# Interface mutations in an antibody Fv against an Mtc1 family protein

A tyrosine on a strand of the target, an Mtc1 family protein, lay against several aromatic side chains of the starting antibody. From there the site extended over a methionine-bearing loop to neighboring helices. All structures and binding effects described here came from prediction rather than measurement.

Target: MATWTWRFEKSDGAETEPAVEPEEFTTQGDAESWLGEYWKPLLAGGAEQVRLFEDATEIYGPMSLKAAEEA

Starting Fv: VH: QVQLVQSGAEVKKPGASVKVSCKASGYTFTDFFMHWVRQAPGQGLEWMGRIFPKYGETKYAPRLQDRVTMTRDTSTSTVYMELSSLRSEDTAVYYCARSQVGNPYNLAYWGQGTTVTVSS VL: DVVMTQSPLSLPVTLGQPASISCKSSQSLVSISGGTELNWFQQRPGQSPRRLIYEVSNRSSGVPDRFSGSGSGTDFTLKISRVEAEDVGVYYCMQYLSIPPTFGQGTRLEIK

Co-folded model of the target and the binder:
């Protein structure tokens, strides 16, 4: 039984405290759904990118929360 | 502007493989998931899988996982989808789609589609 | 896999009339955090799908306000308040709570 969690970061990769209380999830889908619901307040509170972990294993990241389109 | 430009149409025989490309521009390629979705003629949409380009991590639909491979080339901002052991039911338009910021499965931007025809 | 069932599969409508499309999921689409992972896409003839509505009721940028989404749990509805000629196409719901994401069979909207 794996625990899914997000790590919250500034754009340079430094860990930051999220403005929304973080949760632990039992499925990847629930973790990703939570992010889709809360990414705006997370960004407003200073988190700029995230990484997804299954237990201690990084599954992916960094994934930006900033809406900017890069030219 | 976010743009996803796919490779051209393919005609294949049963048992062959096809590799479709999707070249991305207008955003930071490595920051967003790229998905593949296909549509058989006159039918609905089927999600095939997705790749996170920074690490090349993939997740595939269970029905296709033994035949599909997704890769990327970060130097050209291009993702690839290869489907092997082709059958006539694989005849479809294949789309790449990029996720929205904040949600990995919220498919906000779509390529123009690549028609793959598998005929004996 | 979560099965998404749309009705009707074919929807002929007179210009200017409302249209309503139903989508039902075989499982609840409510996540642990309370969000609901249901999108609507429009595919015009000969075009790629375009996202219309995300997370049940949020219109994507550039989508006219005559499109609205509603629903909860397992039952969802896309409404078009006044159908225009440009609305012809196939409409799909998609769930993305469970992997693999799955689509409804599509509803073909036609002008009668």
């Amino acid at each position: 039984m794996a625990t899914w969690t997000w790590r919250f970061e500034k754009s340079d990769g430094a860990e930051t405290e999220p403005a929304v209380e973080p949760e632990e999830f039992t499925t990847q889908g629930d973790a990703e759904s939570w992010l889709g619901e809360y990414w705006k307040p997370l960004l407003a509170g200073g988190a700029e990118q995230v990484r997804l972990f299954e237990d201690a294993t990084e599954i992916y990241g960094p994934m930006s929360l900033k809406a900017a389109e890069e030219a | 502007q976010v743009q996803l430009v796919q490779s051209g149409a393919e005609v294949k025989k049963p048992g062959a493989s096809v590799k479709v490309s999707c070249k991305a521009s207008g955003y930071t390629f490595t920051d967003f998931f790229m998905h593949w979705v296909r549509q058989a003629p006159g039918q609905g949409l089927e999600w095939m899988g997705r790749i996170f380009p920074k690490y090349g991590e993939t997740k595939y639909a269970p029905r296709l996982q033994d035949r599909v491979t997704m890769t990327r080339d970060t130097s050209t901002s291009t993702v690839y989808m290869e489907l092997s052991s082709l059958r006539s039911e694989d005849t479809a338009v294949y789309y790449c789609a990029r996720s929205q910021v904040g949600n990995p499965y919220n498919l906000a931007y779509w390529g123009q589609g690549t028609t793959v025809t598998v005929s004996s | 896999d979560v099965v998404m069932t749309q009705s009707p599969l074919s929807l002929p409508v007179t210009l200017g009339q409302p249209a309503s499309i139903s989508c039902k999921s075989s499982q609840s689409l409510v996540s642990i955090s309370g969000g609901t992972e249901l999108n609507w896409f429009q595919q015009r003839p000969g075009q790629s799908p375009r996202r219309l509505i995300y997370e049940v009721s949020n219109r994507s940028s550039g989508v006219p306000d005559r499109f609205s989404g509603s629903g909860s749990g397992t039952d969802f509805t896309l409404k078009i308040s006044r159908v225009e000629a440009e609305d012809v196409g196939v409409y799909y719901c998609m769930q993305y709570l469970s992997i693999p994401p799955t689509f409804g069979q599509g509803t073909r909207l036609e002008i009668k």

Binder residues are marked HC (heavy chain) or LC (light chain), and numbering is sequential along each chain. Each variant was made from and compared with the reference, the best design at that point.

## LC L97K

According to the model, LC L97K likely had no effect on binding, and it was not kept. The CDR-L3 leucine only grazed target G29, D30 and S33, and lysine grazed S33 alone, suggesting a peripheral position. HC P104 lost its contact with target M63 at no evident cost.

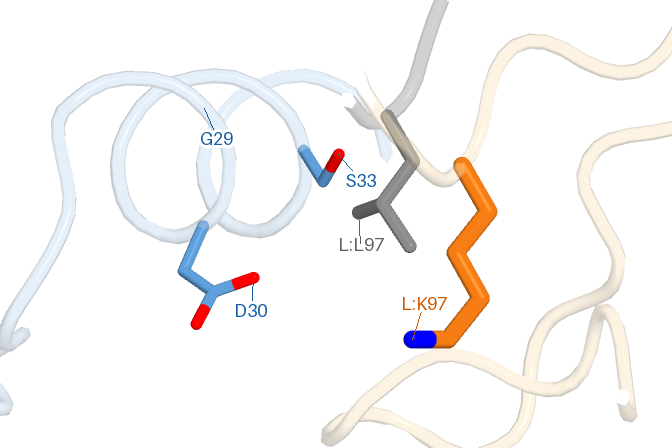
LC L97K near target G29, D30 and S33, with the old side chain gray, the new one orange and target residues blue. The close-ups each come from a single predicted structure, whose polar contacts are dashed; a bond that most other predictions lack is treated as absent in the text.

## HC V101P and LC I32P/E37G

In this variant, the predicted interaction was preserved, and the reference stood. In CDR-H3, HC P101 kept target L65 and A67 but exchanged W39 for K66. In CDR-L1, LC P32 still met target D30, while LC G37 gave up most of the contact with target S33.

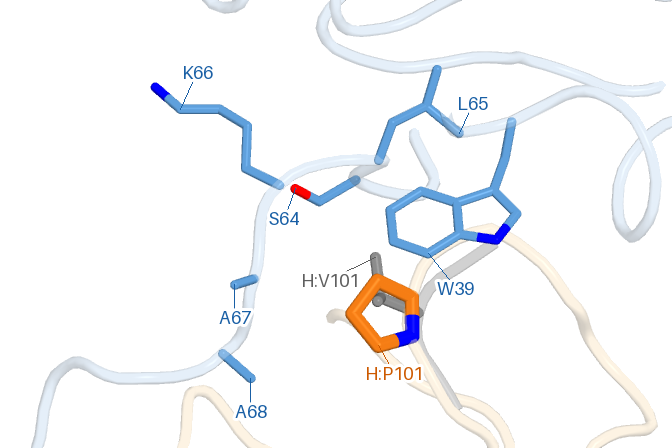
HC V101P with target W39, L65, K66 and A67.

## HC E57Q/N103Q and LC I32K

With these mutations, affinity was predicted to rise, and all three were carried forward. LC I32 had simply rested against target D30. Lysine kept that contact, added a hydrogen bond from its own backbone to D30, and bonded to the backbone of target E24. HC residue 57 in CDR-H2 shifted from target I59 to Y60, while HC residue 103 stayed on target G36. A positive charge plausibly suited the acidic patch, although no mutation was tested alone.

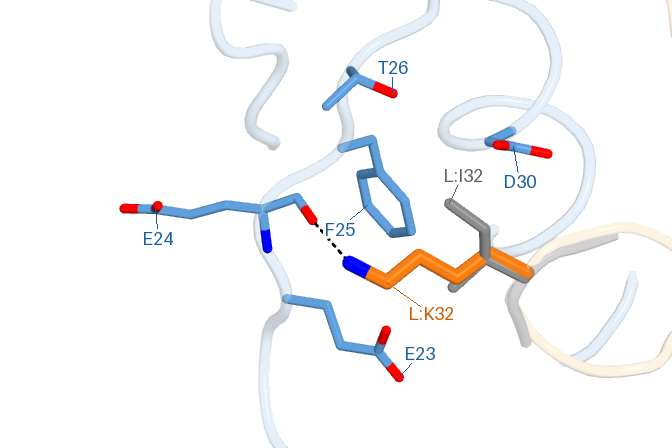
LC I32K with target E23, E24, F25 and D30.

## HC F33W

Versus the reference, HC F33W was predicted to be a far weaker binder and was discarded. The CDR-H1 phenylalanine had packed against target Y60 and M63, whereas the variant could not be placed reliably on the target. The larger indole may not have fitted this space.

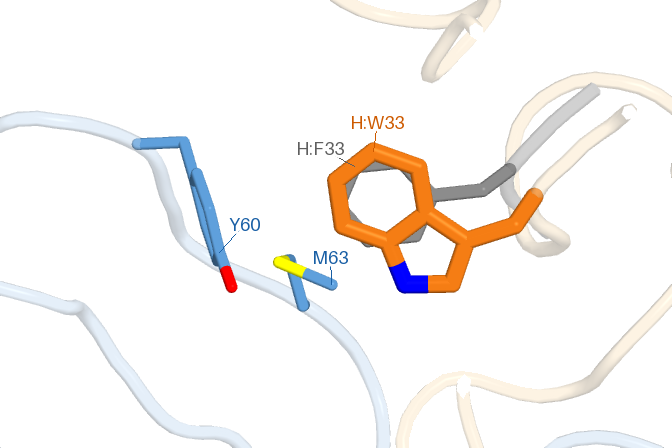
HC F33W with target Y60 and M63.

## HC R50Y

With HC R50Y in place, modelled binding was far stronger, and the variant became the reference. Both arginine and tyrosine at this CDR-H2 position made only marginal contact with target Q28 and Y60, so the contacts did not explain the gain. Removing a partly buried charge was one possible cause.

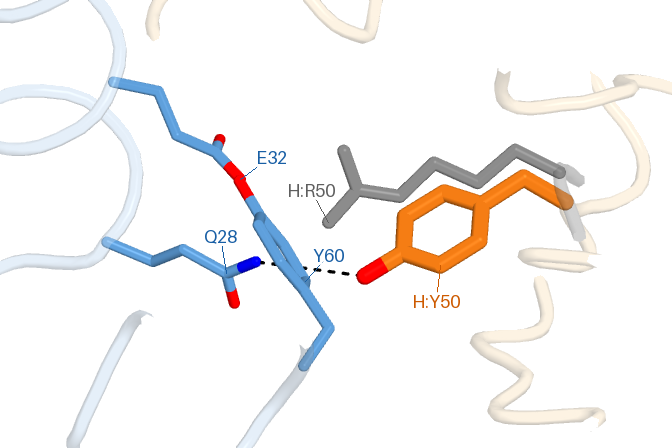
HC R50Y with target Q28, E32 and Y60.

## HC Q57V

The computed effect of HC Q57V was strongly unfavorable, so glutamine stayed. It had lain against target Y60, whereas valine scarcely reached I59 or Y60, and HC F52 also lost target P62. A short, branched side chain was probably unable to span the gap to the strand.

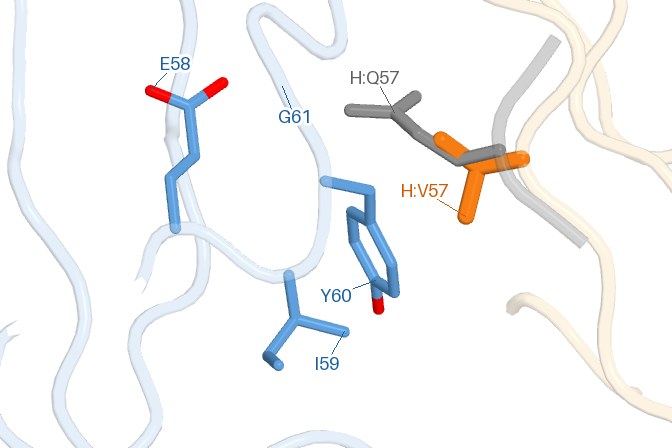
HC Q57V with target E58, I59, Y60 and G61.

## HC F52Y/V101A/G102L

The model indicated that HC F52Y/V101A/G102L likely diminished binding, and the set was dropped. In CDR-H2, HC F52 had covered target G61, P62 and M63, but tyrosine kept only M63. HC residue 101 moved from target A67 to A68. HC L102 traded glycine's backbone hydrogen bond with target G36 for packing against W39, M63, L65 and A68, and LC E37 lost target S33. The losses may have outweighed the new packing, but the individual effects could not be separated.

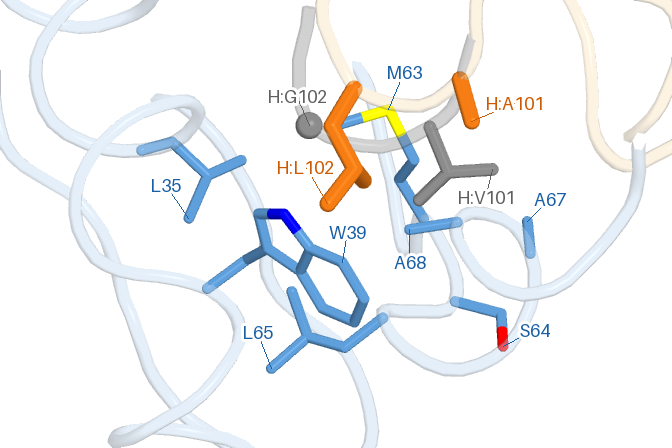
HC V101A/G102L with target W39, M63, L65, A67 and A68.

## HC D31V

In the HC D31V variant, the predicted interaction was greatly weakened, and aspartate was retained. This CDR-H1 residue shifted its contact from target A67 to S64, a small change that did not account for so large a loss.

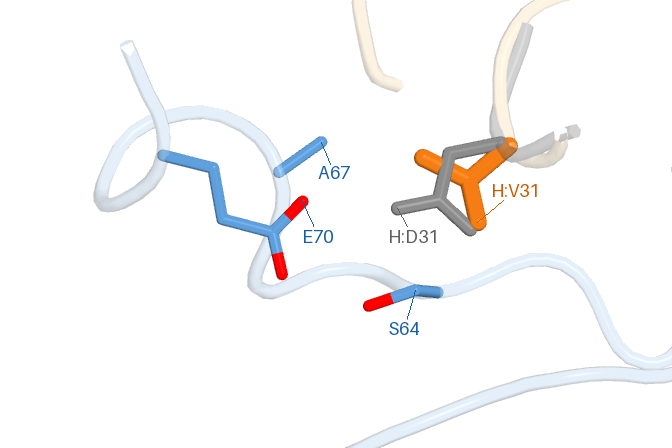
HC D31V with target S64, A67 and E70.

## HC F52S

Affinity was expected to fall when the binder carried HC F52S, so the reference was unchanged. Serine made no lasting contact where phenylalanine had covered target G61, P62 and M63. New contacts from HC K54, Q57 and V101 to target P62, E58 and E69, respectively, apparently failed to make up for the missing ring.

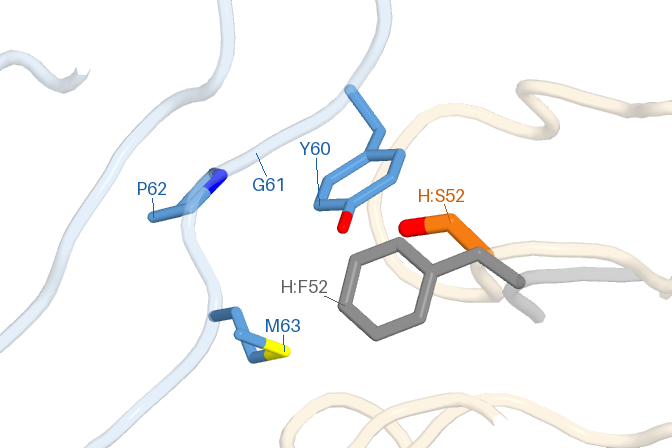
HC F52S with target Y60, G61, P62 and M63.

## HC G102V

Against the reference, HC G102V was the stronger binder in the prediction and was adopted. Valine replaced the backbone hydrogen bond to target G36 with packing against W39 and A68. HC Y105 gained a hydrogen bond to target E32, while HC F32, HC F52 and LC E37 lost contact with target A67, P62 and S33, respectively. Covering the nonpolar surface around target W39 probably outweighed these losses.

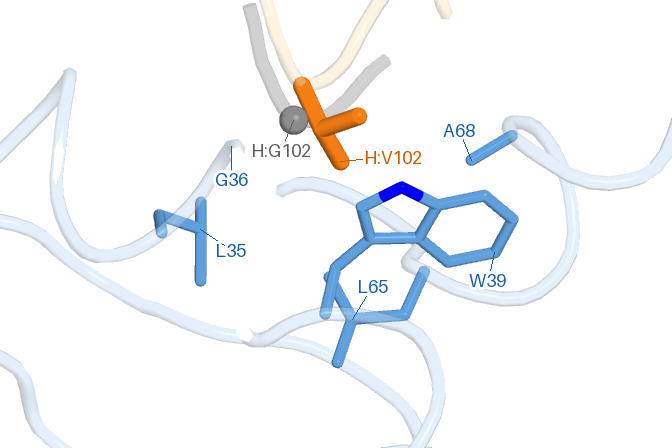
HC G102V with target L35, G36, W39 and A68.

## HC Y55K

With HC Y55K, computed binding was stronger than for the reference, and the mutation was kept. The CDR-H2 tyrosine had rested on target G61 and P62. Lysine instead formed a salt bridge with target E58, although it also approached the like-charged R51. HC F52 gained packing against target Y60, G61 and P62, so both charge pairing and a better-seated ring may have contributed.

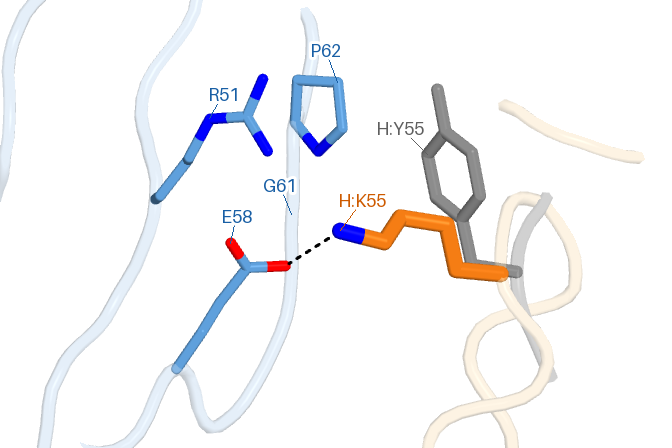
HC Y55K with target R51, E58, G61 and P62.

## HC Y50F/F52W/P104R

The predicted effect of HC Y50F/F52W/P104R was highly unfavorable, and the variant was rejected. In the reference, HC Y50 hydrogen-bonded to target Q28 and touched Y60, HC F52 spanned target Y60 to M63, and HC P104 met target E32. The variant gave no dependable binding geometry. The lost hydroxyl or either bulkier side chain could have been responsible.

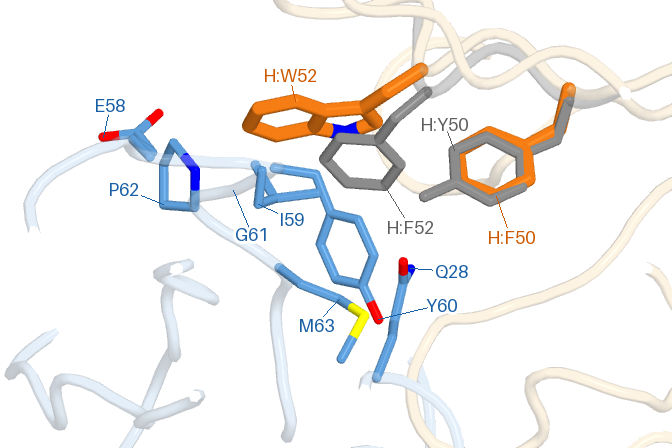
HC Y50F/F52W, with the variant laid onto the earlier design's pose, beside target Q28 and E58 to M63.

## HC F33W/V102M and LC S31L

By the model's account, this combination likely reduced binding sharply, and it was not kept. HC W33 retained target Y60 and M63, and HC M102 added M63 and L65 to valine's contacts with target L35, W39 and A68. In CDR-L1, LC L31 replaced a hydrogen bond to target S33 with packing against D30 and S33.

HC Y105 gained a hydrogen bond to target Q28 as HC K59 lost one, and LC K32 lost its salt bridge to target E23 and its bond to the E24 backbone. HC F33W, already unfavorable alone, was a likely contributor, as were the lost polar contacts.

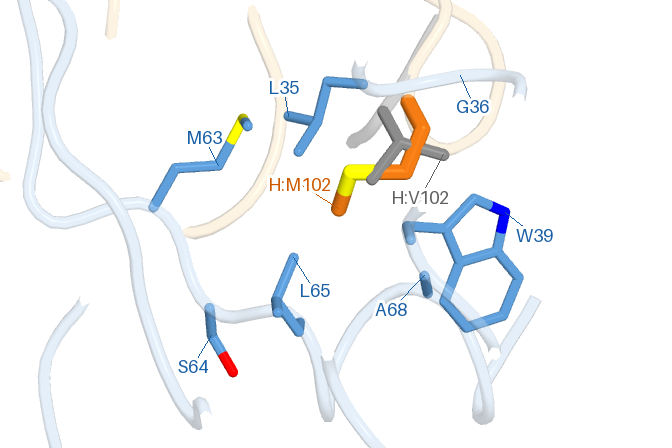
HC V102M with target L35, W39, M63, L65 and A68.

## HC P104G

In the HC P104G variant, the modelled interaction was preserved, and proline stayed. Glycine lost the contact with target E32, while HC F32 gained one with target A67. The CDR-H3 proline thus appeared dispensable.

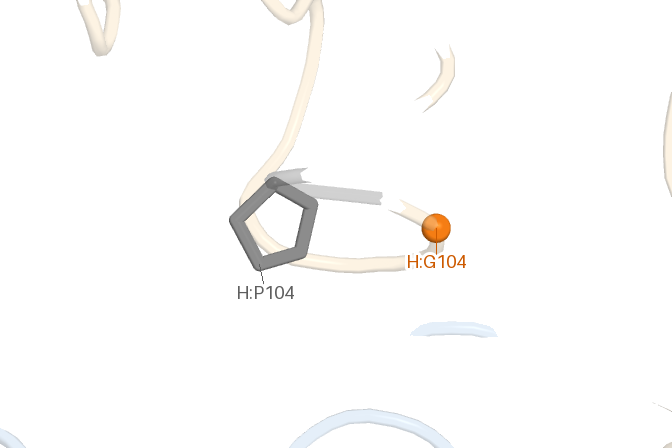
HC P104G, with the old binder laid onto the new pose and no target residue near enough to draw.

## HC V102W

Predicted affinity held steady with HC V102W, and valine was retained. Tryptophan kept target W39 and A68 and exchanged L35 for G36, while HC F32 again reached target A67. This patch seemed to accept extra bulk without rewarding it.

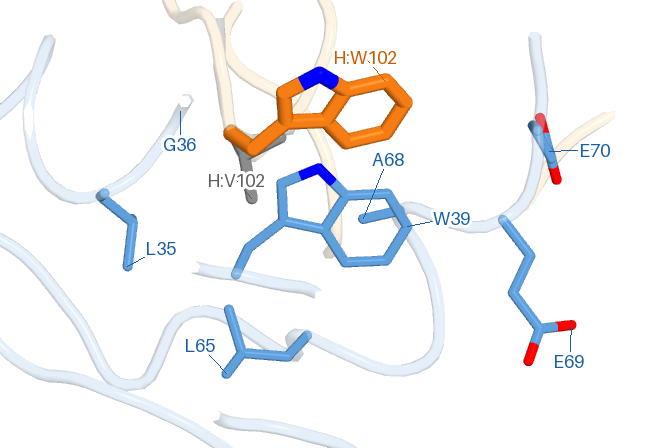
HC V102W with target L35, G36, W39 and A68.

## LC S31H

Compared with the reference, LC S31H was predicted to be the weaker binder and was set aside. Histidine exchanged serine's hydrogen bond to target S33 for one to the D30 backbone, and packed against both residues. Its neighbor LC K32 lost its contacts with target E24 and D30, suggesting that a larger residue here displaced the lysine.

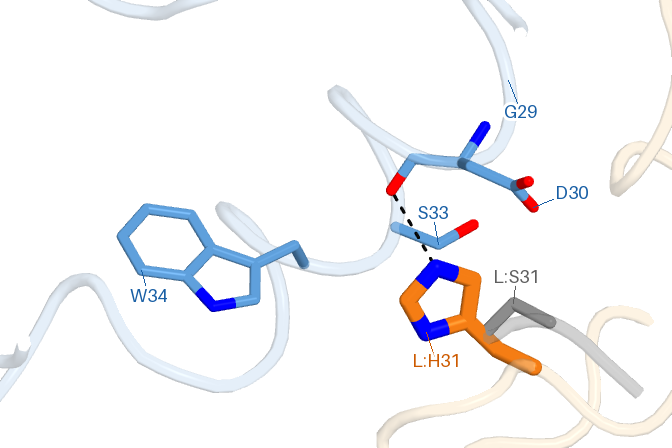
LC S31H with target G29, D30, S33 and W34.

## HC F33Y

With HC F33Y in place, modelled binding was far weaker, and phenylalanine remained. Tyrosine only brushed target Y60 and M63, where phenylalanine had packed. HC F52 also lost target G61 and P62, and HC Q57 lost a hydrogen bond to target E58. As with tryptophan, the space probably could not accommodate a larger group.

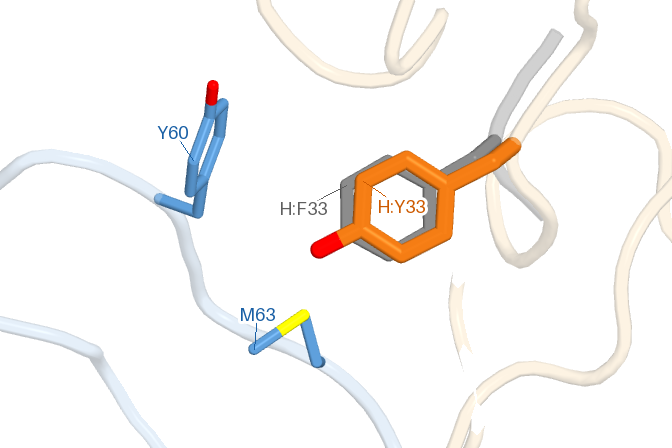
HC F33Y with target Y60 and M63.

## The design with HC R50Y/Y55K/E57Q/G102V/N103Q and LC I32K

The best design combined these mutations. It was predicted to bind far better than the starting Fv, with a confidently modelled interface.

Final Fv: VH: QVQLVQSGAEVKKPGASVKVSCKASGYTFTDFFMHWVRQAPGQGLEWMGYIFPKKGQTKYAPRLQDRVTMTRDTSTSTVYMELSSLRSEDTAVYYCARSQVVQPYNLAYWGQGTTVTVSS VL: DVVMTQSPLSLPVTLGQPASISCKSSQSLVSKSGGTELNWFQQRPGQSPRRLIYEVSNRSSGVPDRFSGSGSGTDFTLKISRVEAEDVGVYYCMQYLSIPPTFGQGTRLEIK

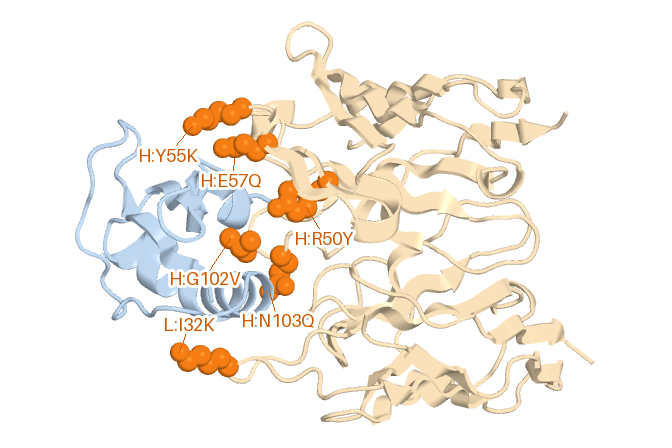
The whole final complex, with the target pale blue, the binder pale orange and side chains differing from the start as orange spheres.

## What the predictions favored

At the core, the predictions favored phenylalanine at HC 33 and HC 52, lying against target Y60 to M63. Beside them, they favored tyrosine at HC 50, which in the final model met target Y60 and hydrogen-bonded to Q28. Target W39 and A68 were well served by a nonpolar residue at HC 102, where valine sufficed.

Around this core, long polar side chains were preferred: lysine at HC 55 and glutamine at HC 57 near target E58. Lysine at LC 32 engaged target E23, E24 and D30, although its benefit was never isolated, and a small serine at LC 31 appeared to leave it room. LC 97 and HC 104 tolerated the single mutations tested.

The changes to avoid were enlarging HC F33, removing the ring of HC F52, placing valine at HC 31 or HC 57, and adding bulk at LC 31.